# Mutating a nanobody against the cobalt chelatase CbiK

The target, cobalt chelatase CbiK from Lactobacillales: MKSAILLASFGTTFKKTRELTIETIYQELKSAYPNWPIYQAYTSNIVRKRIQEHEGLTRLSPLEALQSLKAEGYQRVYIQPLHVINGSEVDKIYQARRETADQDFQVKIARPLLDIYEDYQDLLSVLDQDIQSLAQDEVMVYMAHGTQAPQFTSYVTLDYMLADKPAYVRCVESYPELEEDFIKDLRQKGIKTVHLRPLMLVAGDHAHNDMASEDPDSWQTQFENYGFHVMIHLEGLGEDPAIRQLYLKHLGELMEEDHAG

The starting nanobody, numbered sequentially along its chain: QVQLQESGGGLEQPGGSLRLSCATSGVIGNIYRMGWYRQAPGKQRELVATFNKRGKAKYADFVEGRFTISRDNAKNTVYLQMNGLRPEDTAVYYCHARVHVDDGEISLHYWGQGTQVTVSS

Every structure and binding outcome here is a computed prediction, and none was measured.

## 1. R33Y/K53H/R54S

In terms of predicted binding, R33Y/K53H/R54S was a big step backward from the starting design, our initial reference. The nanobody's R33, in CDR1, had formed salt bridges with the target's D210 and D217. In CDR2, R54 had paired with target E177, while K53 only grazed Q148. The variant could not be placed reliably on the target. Stripping positive charge from loops facing an acidic surface was a plausible cause, though no single mutation could be blamed.

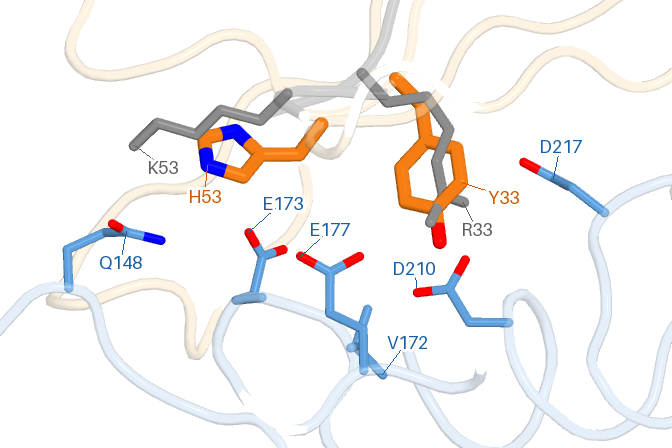
R33Y and K53H near target Q148, E173, D210 and D217, with old side chains in gray, new ones in orange and target residues in blue. Only one of the repeated predictions is pictured each time, with dashes for its possible hydrogen bonds; the text goes by what most predictions agree on, which may be fewer bonds.

## 2. R54H/R98H

R54H/R98H came out weaker than the reference in the prediction. The salt bridges at stake joined R54 to target E177 and R98, in CDR3, to target D210. Histidine is shorter than arginine and mostly uncharged at neutral pH, so it probably could not take over either role. No trustworthy complex emerged, and the starting design stayed.

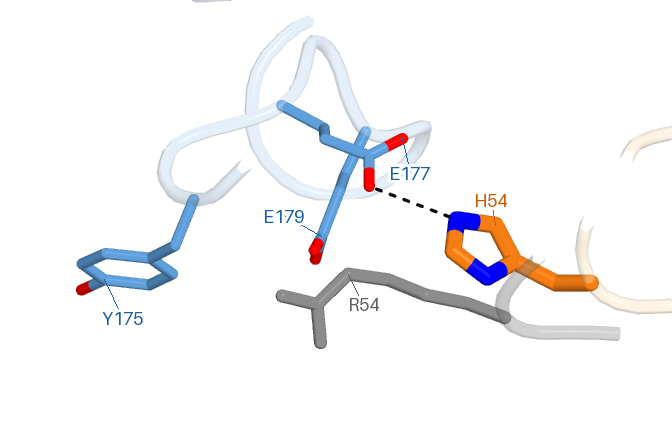
R54H beside target Y175, E177 and E179.

## 3. R33K/D102E

Versus the reference, the R33K/D102E variant was predicted to be the stronger binder. K33 kept the salt bridge to target D217 and traded D210 for D215. In CDR3, E102 preserved the aspartate's bridge to target K92 and remained near the like-charged E89. It also settled against F10, S44 and I46, hydrogen bonding to S44 and the backbones of N45 and I46.

Glutamate's extra carbon seemed to provide useful reach, although K33 and some reshuffling of other CDR3 contacts may also have mattered. Both mutations went into the new reference.

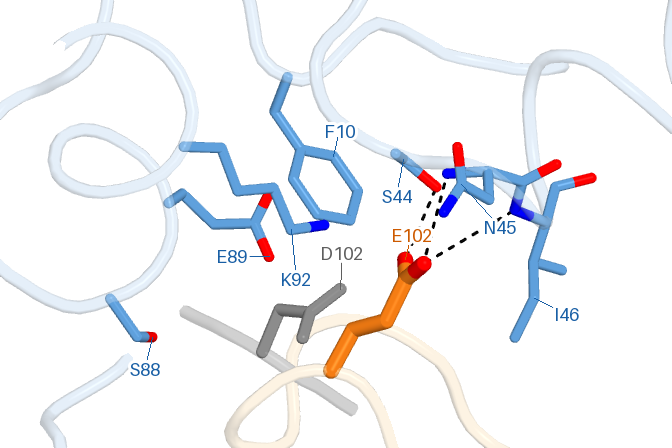
D102E among target F10, S44, N45, I46, E89 and K92.

## 4. E105M

Relative to the reference, E105M strengthened the modelled association with the target. The CDR3 glutamate had lain against the target's F10 and H145. Methionine kept both neighbors, though not the backbone hydrogen bond to H145, and the nanobody's K53 gained a bond to the target's E173 backbone. An uncharged, hydrophobic side chain likely suited those rings better than a carboxylate, which is costly to pull out of water. M105 was carried forward.

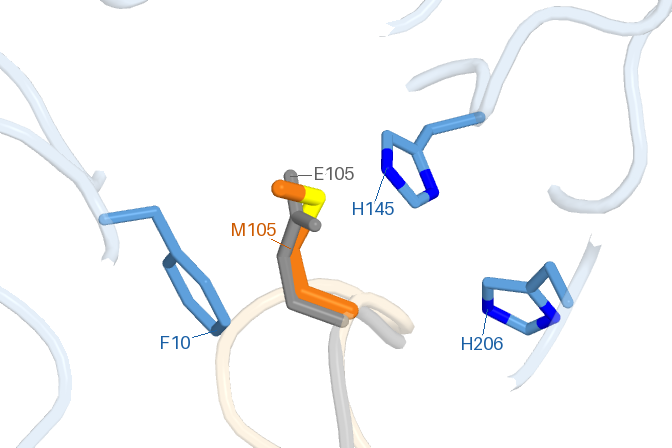
E105M with target F10, H145 and H206.

## 5. R54V/I106R

For predicted binding, R54V/I106R was a major setback from the reference. Valine could not continue R54's salt bridge with target E177, and arginine put a charge where CDR3's I106 had rested on the target's hydrophobic F10 and I46. Either could have hurt, but without a dependable model of the complex the explanation remained an inference. Neither was kept.

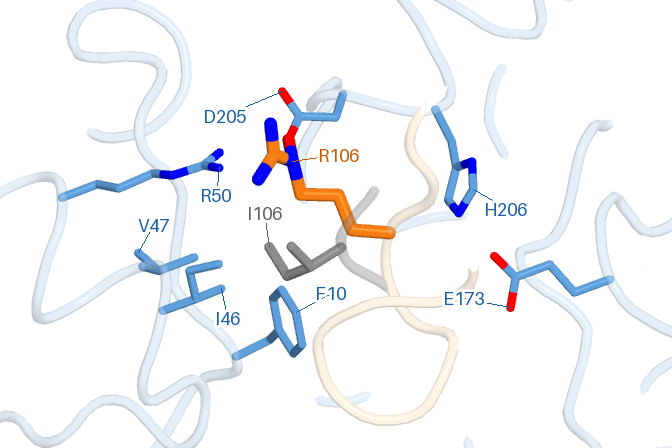
I106R with target F10, I46, V47 and R50.

## 6. Y32K/K58R/G104K

Y32K/K58R/G104K was computed to bind more weakly than the reference. In CDR1, position 32 moved from target V172 to E173. R58, in CDR2, retained the salt bridge to D217 and added contacts with P216 and Q222. In CDR3, K104 kept glycine's backbone bond to H206, reached Q148 and S174, and formed a salt bridge with E173.

Meanwhile, the nanobody's K53 lost its bond to the E173 backbone, and R54 no longer lay against E177. The new lysines may have crowded the area around E173, and the reference stood.

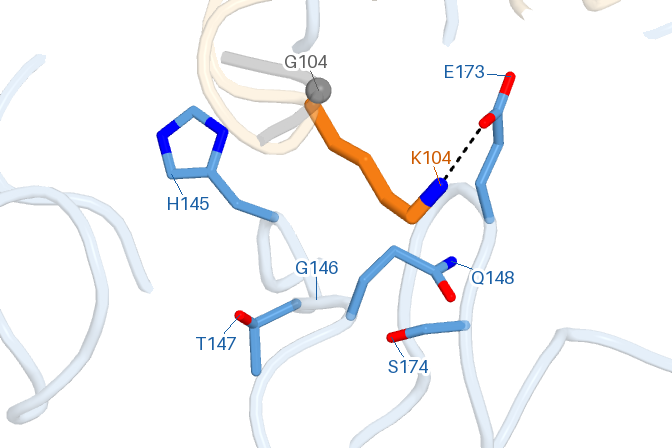
G104K beside target H145, Q148, E173 and S174.

## 7. R54E/K58Y/G104N

Versus the reference, the R54E/K58Y/G104N variant was expected to be the tighter binder. N104 nestled against the target's H145, G146 and E173 while keeping the backbone bond to H206. Y58 gave up lysine's salt bridge but laid its ring on P216 and D217. The nanobody's S107 also gained a backbone bond to target R50.

E54 replaced a salt bridge to target E177 with a like-charge encounter, so that bridge was evidently dispensable here. The closer fit at 58 and 104 may have outweighed its loss. All three mutations entered the reference.

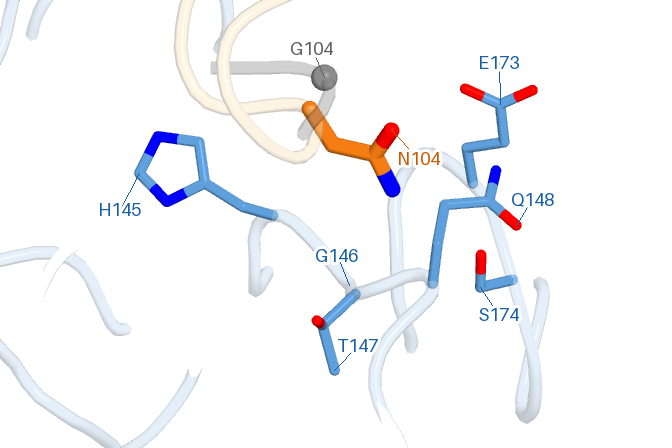
G104N next to target H145, G146 and E173.

## 8. H100L

Relative to the reference, H100L left the predicted association about the same. This CDR3 histidine had hydrogen bonded to target E173 and leaned on H206. Leucine touched both without the bond, while the nanobody's K33 and R98 gained salt bridges to D210 and D205, respectively. The hydrogen bond seemed replaceable, but with no clear gain, H100 stayed.

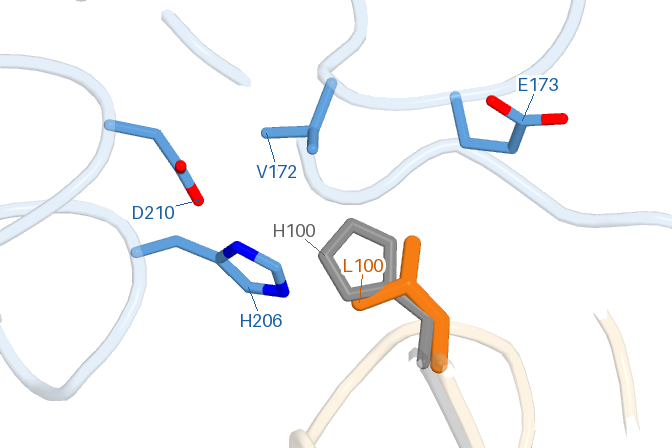
H100L with target E173 and H206.

## 9. Y58N/I106W/S107R

In terms of modelled binding, Y58N/I106W/S107R fell far below the reference. In CDR3, W106 extended beyond the target's F10 and I46 to T13, V47 and R50, and R107 swapped serine's hydrogen bonds to R50 and D205 for salt bridges with D205 and D210.

However, N58 had no lasting hold where tyrosine had covered P216 and D217. The nanobody also lost the contacts of K53 with E173, H100 with H206 and N104 with G146. The bulkier CDR3 residues may have unsettled their neighbors, and the variant was dropped.

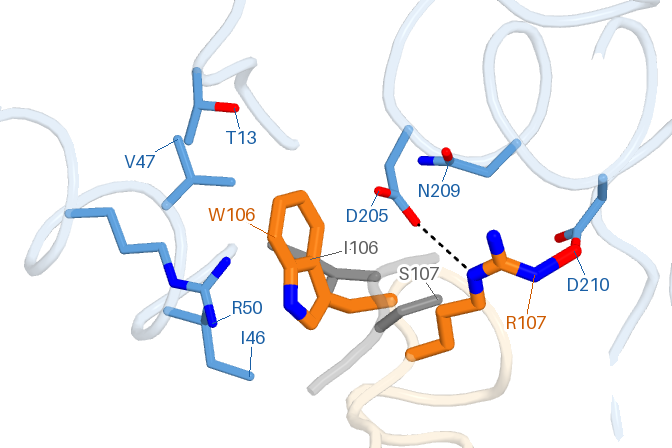
I106W and S107R with target T13, I46, V47, R50, D205 and D210.

## 10. N104K

N104K was weaker than the reference in the prediction. Lysine made backbone hydrogen bonds to the target's H145 and H206 and a salt bridge to E173, but lost asparagine's snug contact with H145 and G146. The nanobody's K53 also lost its own bridge to E173, suggesting that the lysines competed for one partner. This single mutation showed that lysine could be a liability here, as it may have been in variant 6. N104 remained.

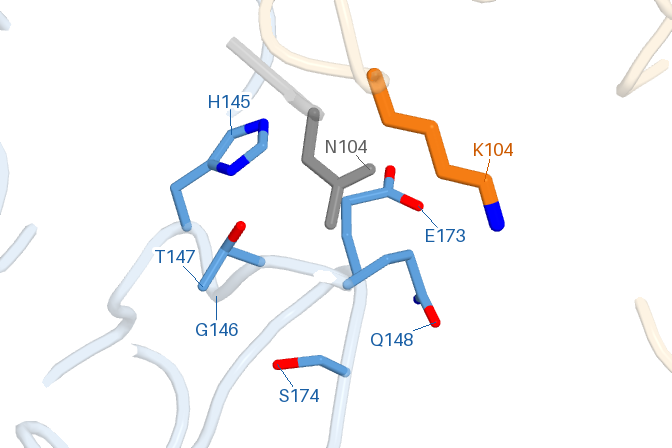
N104K near target H145, G146 and E173.

## 11. Y32R/T50N/Y58H

Versus the reference, the Y32R/T50N/Y58H variant was predicted to be the weaker binder. R32 formed a salt bridge with target E173 but gave up tyrosine's contact with V172. In CDR2, T50 had only brushed D217, and N50 found no consistent partner. The smaller ring of H58 reached P216 but no longer D217. The added charge apparently failed to make up for the lost surface contact, so the reference was unchanged.

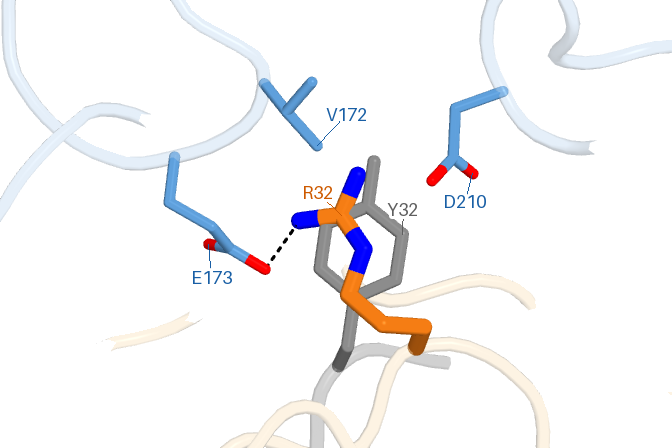
Y32R beside target V172, E173 and D210.

## 12. Y32F/N104S/S107R

Relative to the reference, Y32F/N104S/S107R weakened the computed association. The nanobody shifted on the target. F32 no longer held V172 or E173, and S104 merely skimmed F10, away from asparagine's place by H145 and G146. R107 bridged to E173 and D210, while K53 lost E173 and framework residue L47 left target P216. With the whole binder repositioned, these changes were hard to assign to individual mutations, and none was kept.

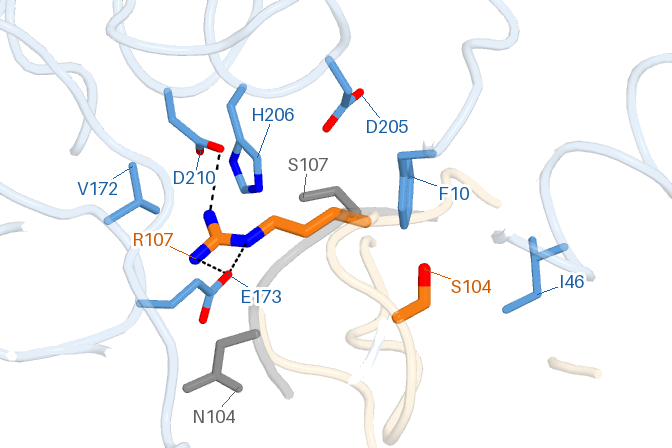
N104S and S107R near target F10, E173, H206 and D210, with the old binder overlaid on the new pose.

## 13. Y32R/K53Y/Y58L

For predicted binding, Y32R/K53Y/Y58L was a step down from the reference. R32 bonded to the target's E173 backbone but again left V172. Y53 spread over E173, S174 and E177 at the price of lysine's salt bridge, although K33 picked up E173 instead. L58 touched D217 but missed P216, and CDR3's H100 and S107 lost contacts too. Removing the aromatic rings at 32 and 58 may again have contributed. The reference held.

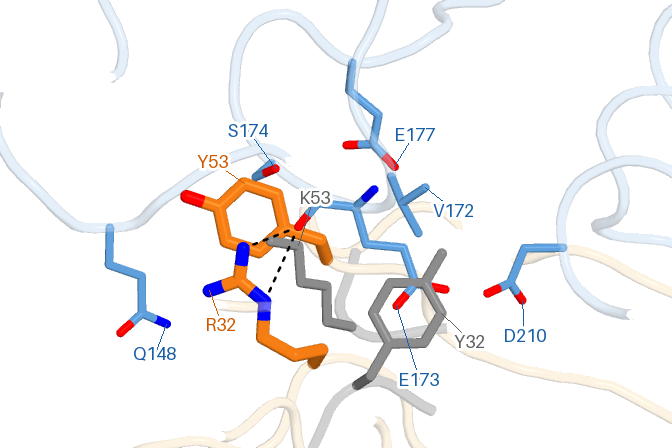
K53Y and Y32R with target V172, E173, S174 and E177.

## 14. E54K/Y58F/M105Y

E54K/Y58F/M105Y was modelled as stronger than the reference. K54 ended the like-charge encounter with target E177 and formed a salt bridge with E179. F58 kept P216 and D217 and added Q222, suggesting that tyrosine's hydroxyl was unnecessary. Y105 retained F10 and H145 and extended to E89, placing a ring among the target's own rings.

The nanobody's N104 also gained a bond to the H145 backbone, while V101, D103 and S107 each gave up some contact. All three mutations were chemically plausible contributors, and together they made the new reference.

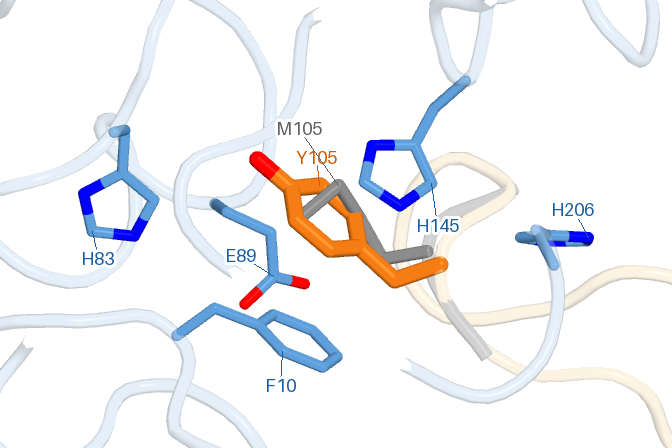
M105Y among target F10, H83, E89, H145 and H206.

## 15. R98A/E102L/S107D

Versus the reference, the R98A/E102L/S107D variant was predicted to be a far weaker binder. Alanine could not maintain R98's salt bridge to target D210, and leucine could not reproduce E102's bonds to S44, N45 and K92. D107 added negative charge where serine had lightly touched the acidic D205. All were possible culprits, but the complex was too uncertain to show new contacts. The variant was set aside.

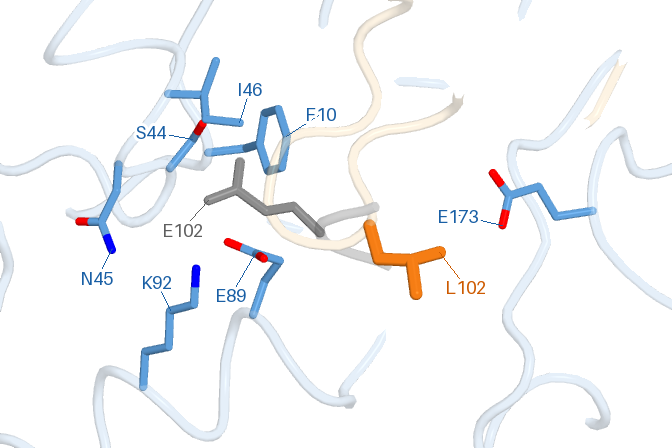
E102L with target F10, S44, N45, I46 and K92.

## 16. F58G/V101D/N104I

Relative to the reference, F58G/V101D/N104I sharply weakened the predicted association. Without a side chain, G58 hardly reached target P216 and lost D217 and Q222. In CDR3, D101 pressed a charge against the hydrophobic I46, which valine had only grazed. I104 touched G146, T147, Q148 and E173, but could not donate asparagine's hydrogen bonds to the H145 and G146 backbones. The nanobody's K56 also lost its salt bridge to E180. These costs probably added up, and the reference stayed.

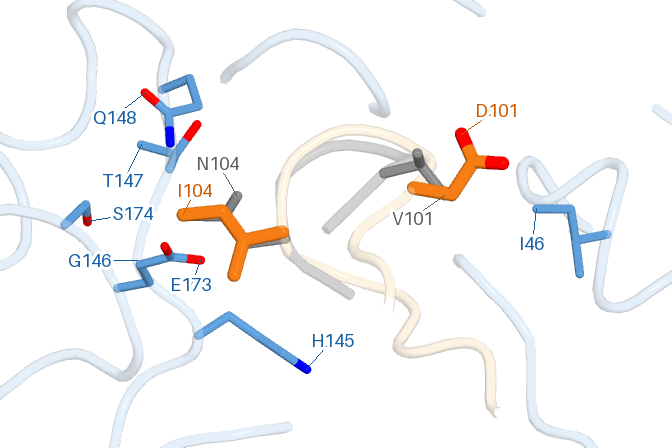
N104I and V101D with target I46, H145, G146, T147 and Q148.

## 17. T50K

In terms of predicted binding, T50K was neither a clear gain nor a loss relative to the reference. Lysine kept threonine's contact with target D217 and added a salt bridge. That aspartate was already paired with the nanobody's K33, so another partner may have offered little. T50 was retained.

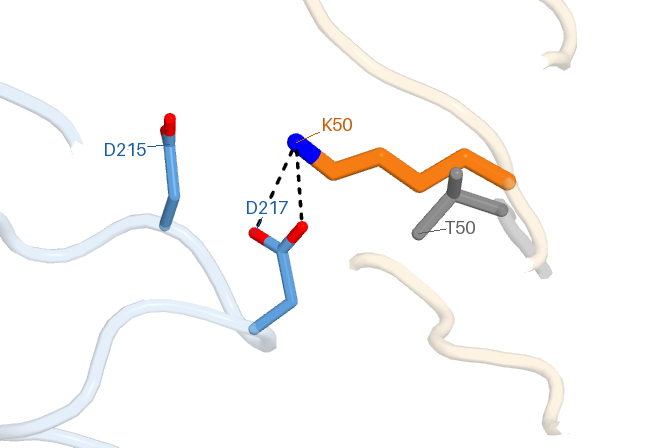
T50K beside target D215 and D217.

## What this target wants

The best design was variant 14, predicted to bind far better than the start and with a confidently modelled interface. It carried R33K/R54K/K58F/D102E/G104N/E105Y.

Its sequence: QVQLQESGGGLEQPGGSLRLSCATSGVIGNIYKMGWYRQAPGKQRELVATFNKKGKAFYADFVEGRFTISRDNAKNTVYLQMNGLRPEDTAVYYCHARVHVEDNYISLHYWGQGTQVTVSS

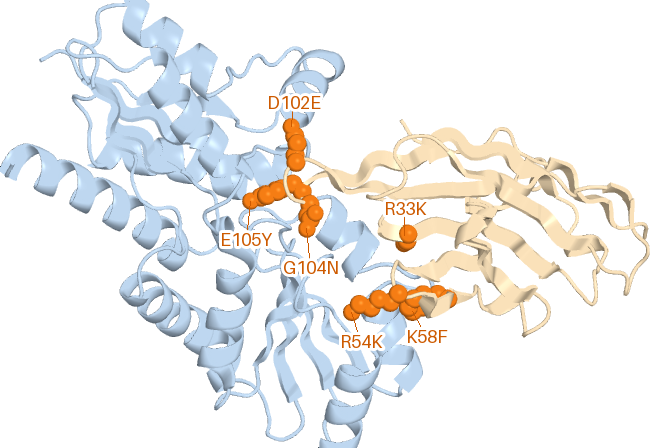
The final complex, with the target in pale blue, the nanobody in pale orange and side chains that differ from the start as orange spheres.

The predictions favored a closely fitted CDR3. That meant glutamate at 102, reaching the target's S44, N45 and K92, and asparagine at 104, bonding to the H145 and G146 backbones. Next came methionine or tyrosine at 105 against F10 and H145, and isoleucine at 106 against F10 and I46. Position 100 accepted histidine or leucine.

Outside CDR3, they favored tyrosine at 32 by target V172 and E173, and phenylalanine or tyrosine at 58 over P216 and D217. Positive side chains matched the acidic surface: the nanobody's K33 paired with D217, K53 with E173, K54 with E179, K56 with E180 and R98 with D210, although position 54 tolerated glutamate in one improved variant.

The predictions argued against lysine at 104 and against adding salt bridges to already paired carboxylates at the expense of fit. Variants that removed R98, shrank the side chain at 58, put charges against target I46 or placed arginine at 107 also fared worse, though always with several mutations at once. Most of these preferences rested on such combinations, and only E105M was shown to improve predicted binding on its own.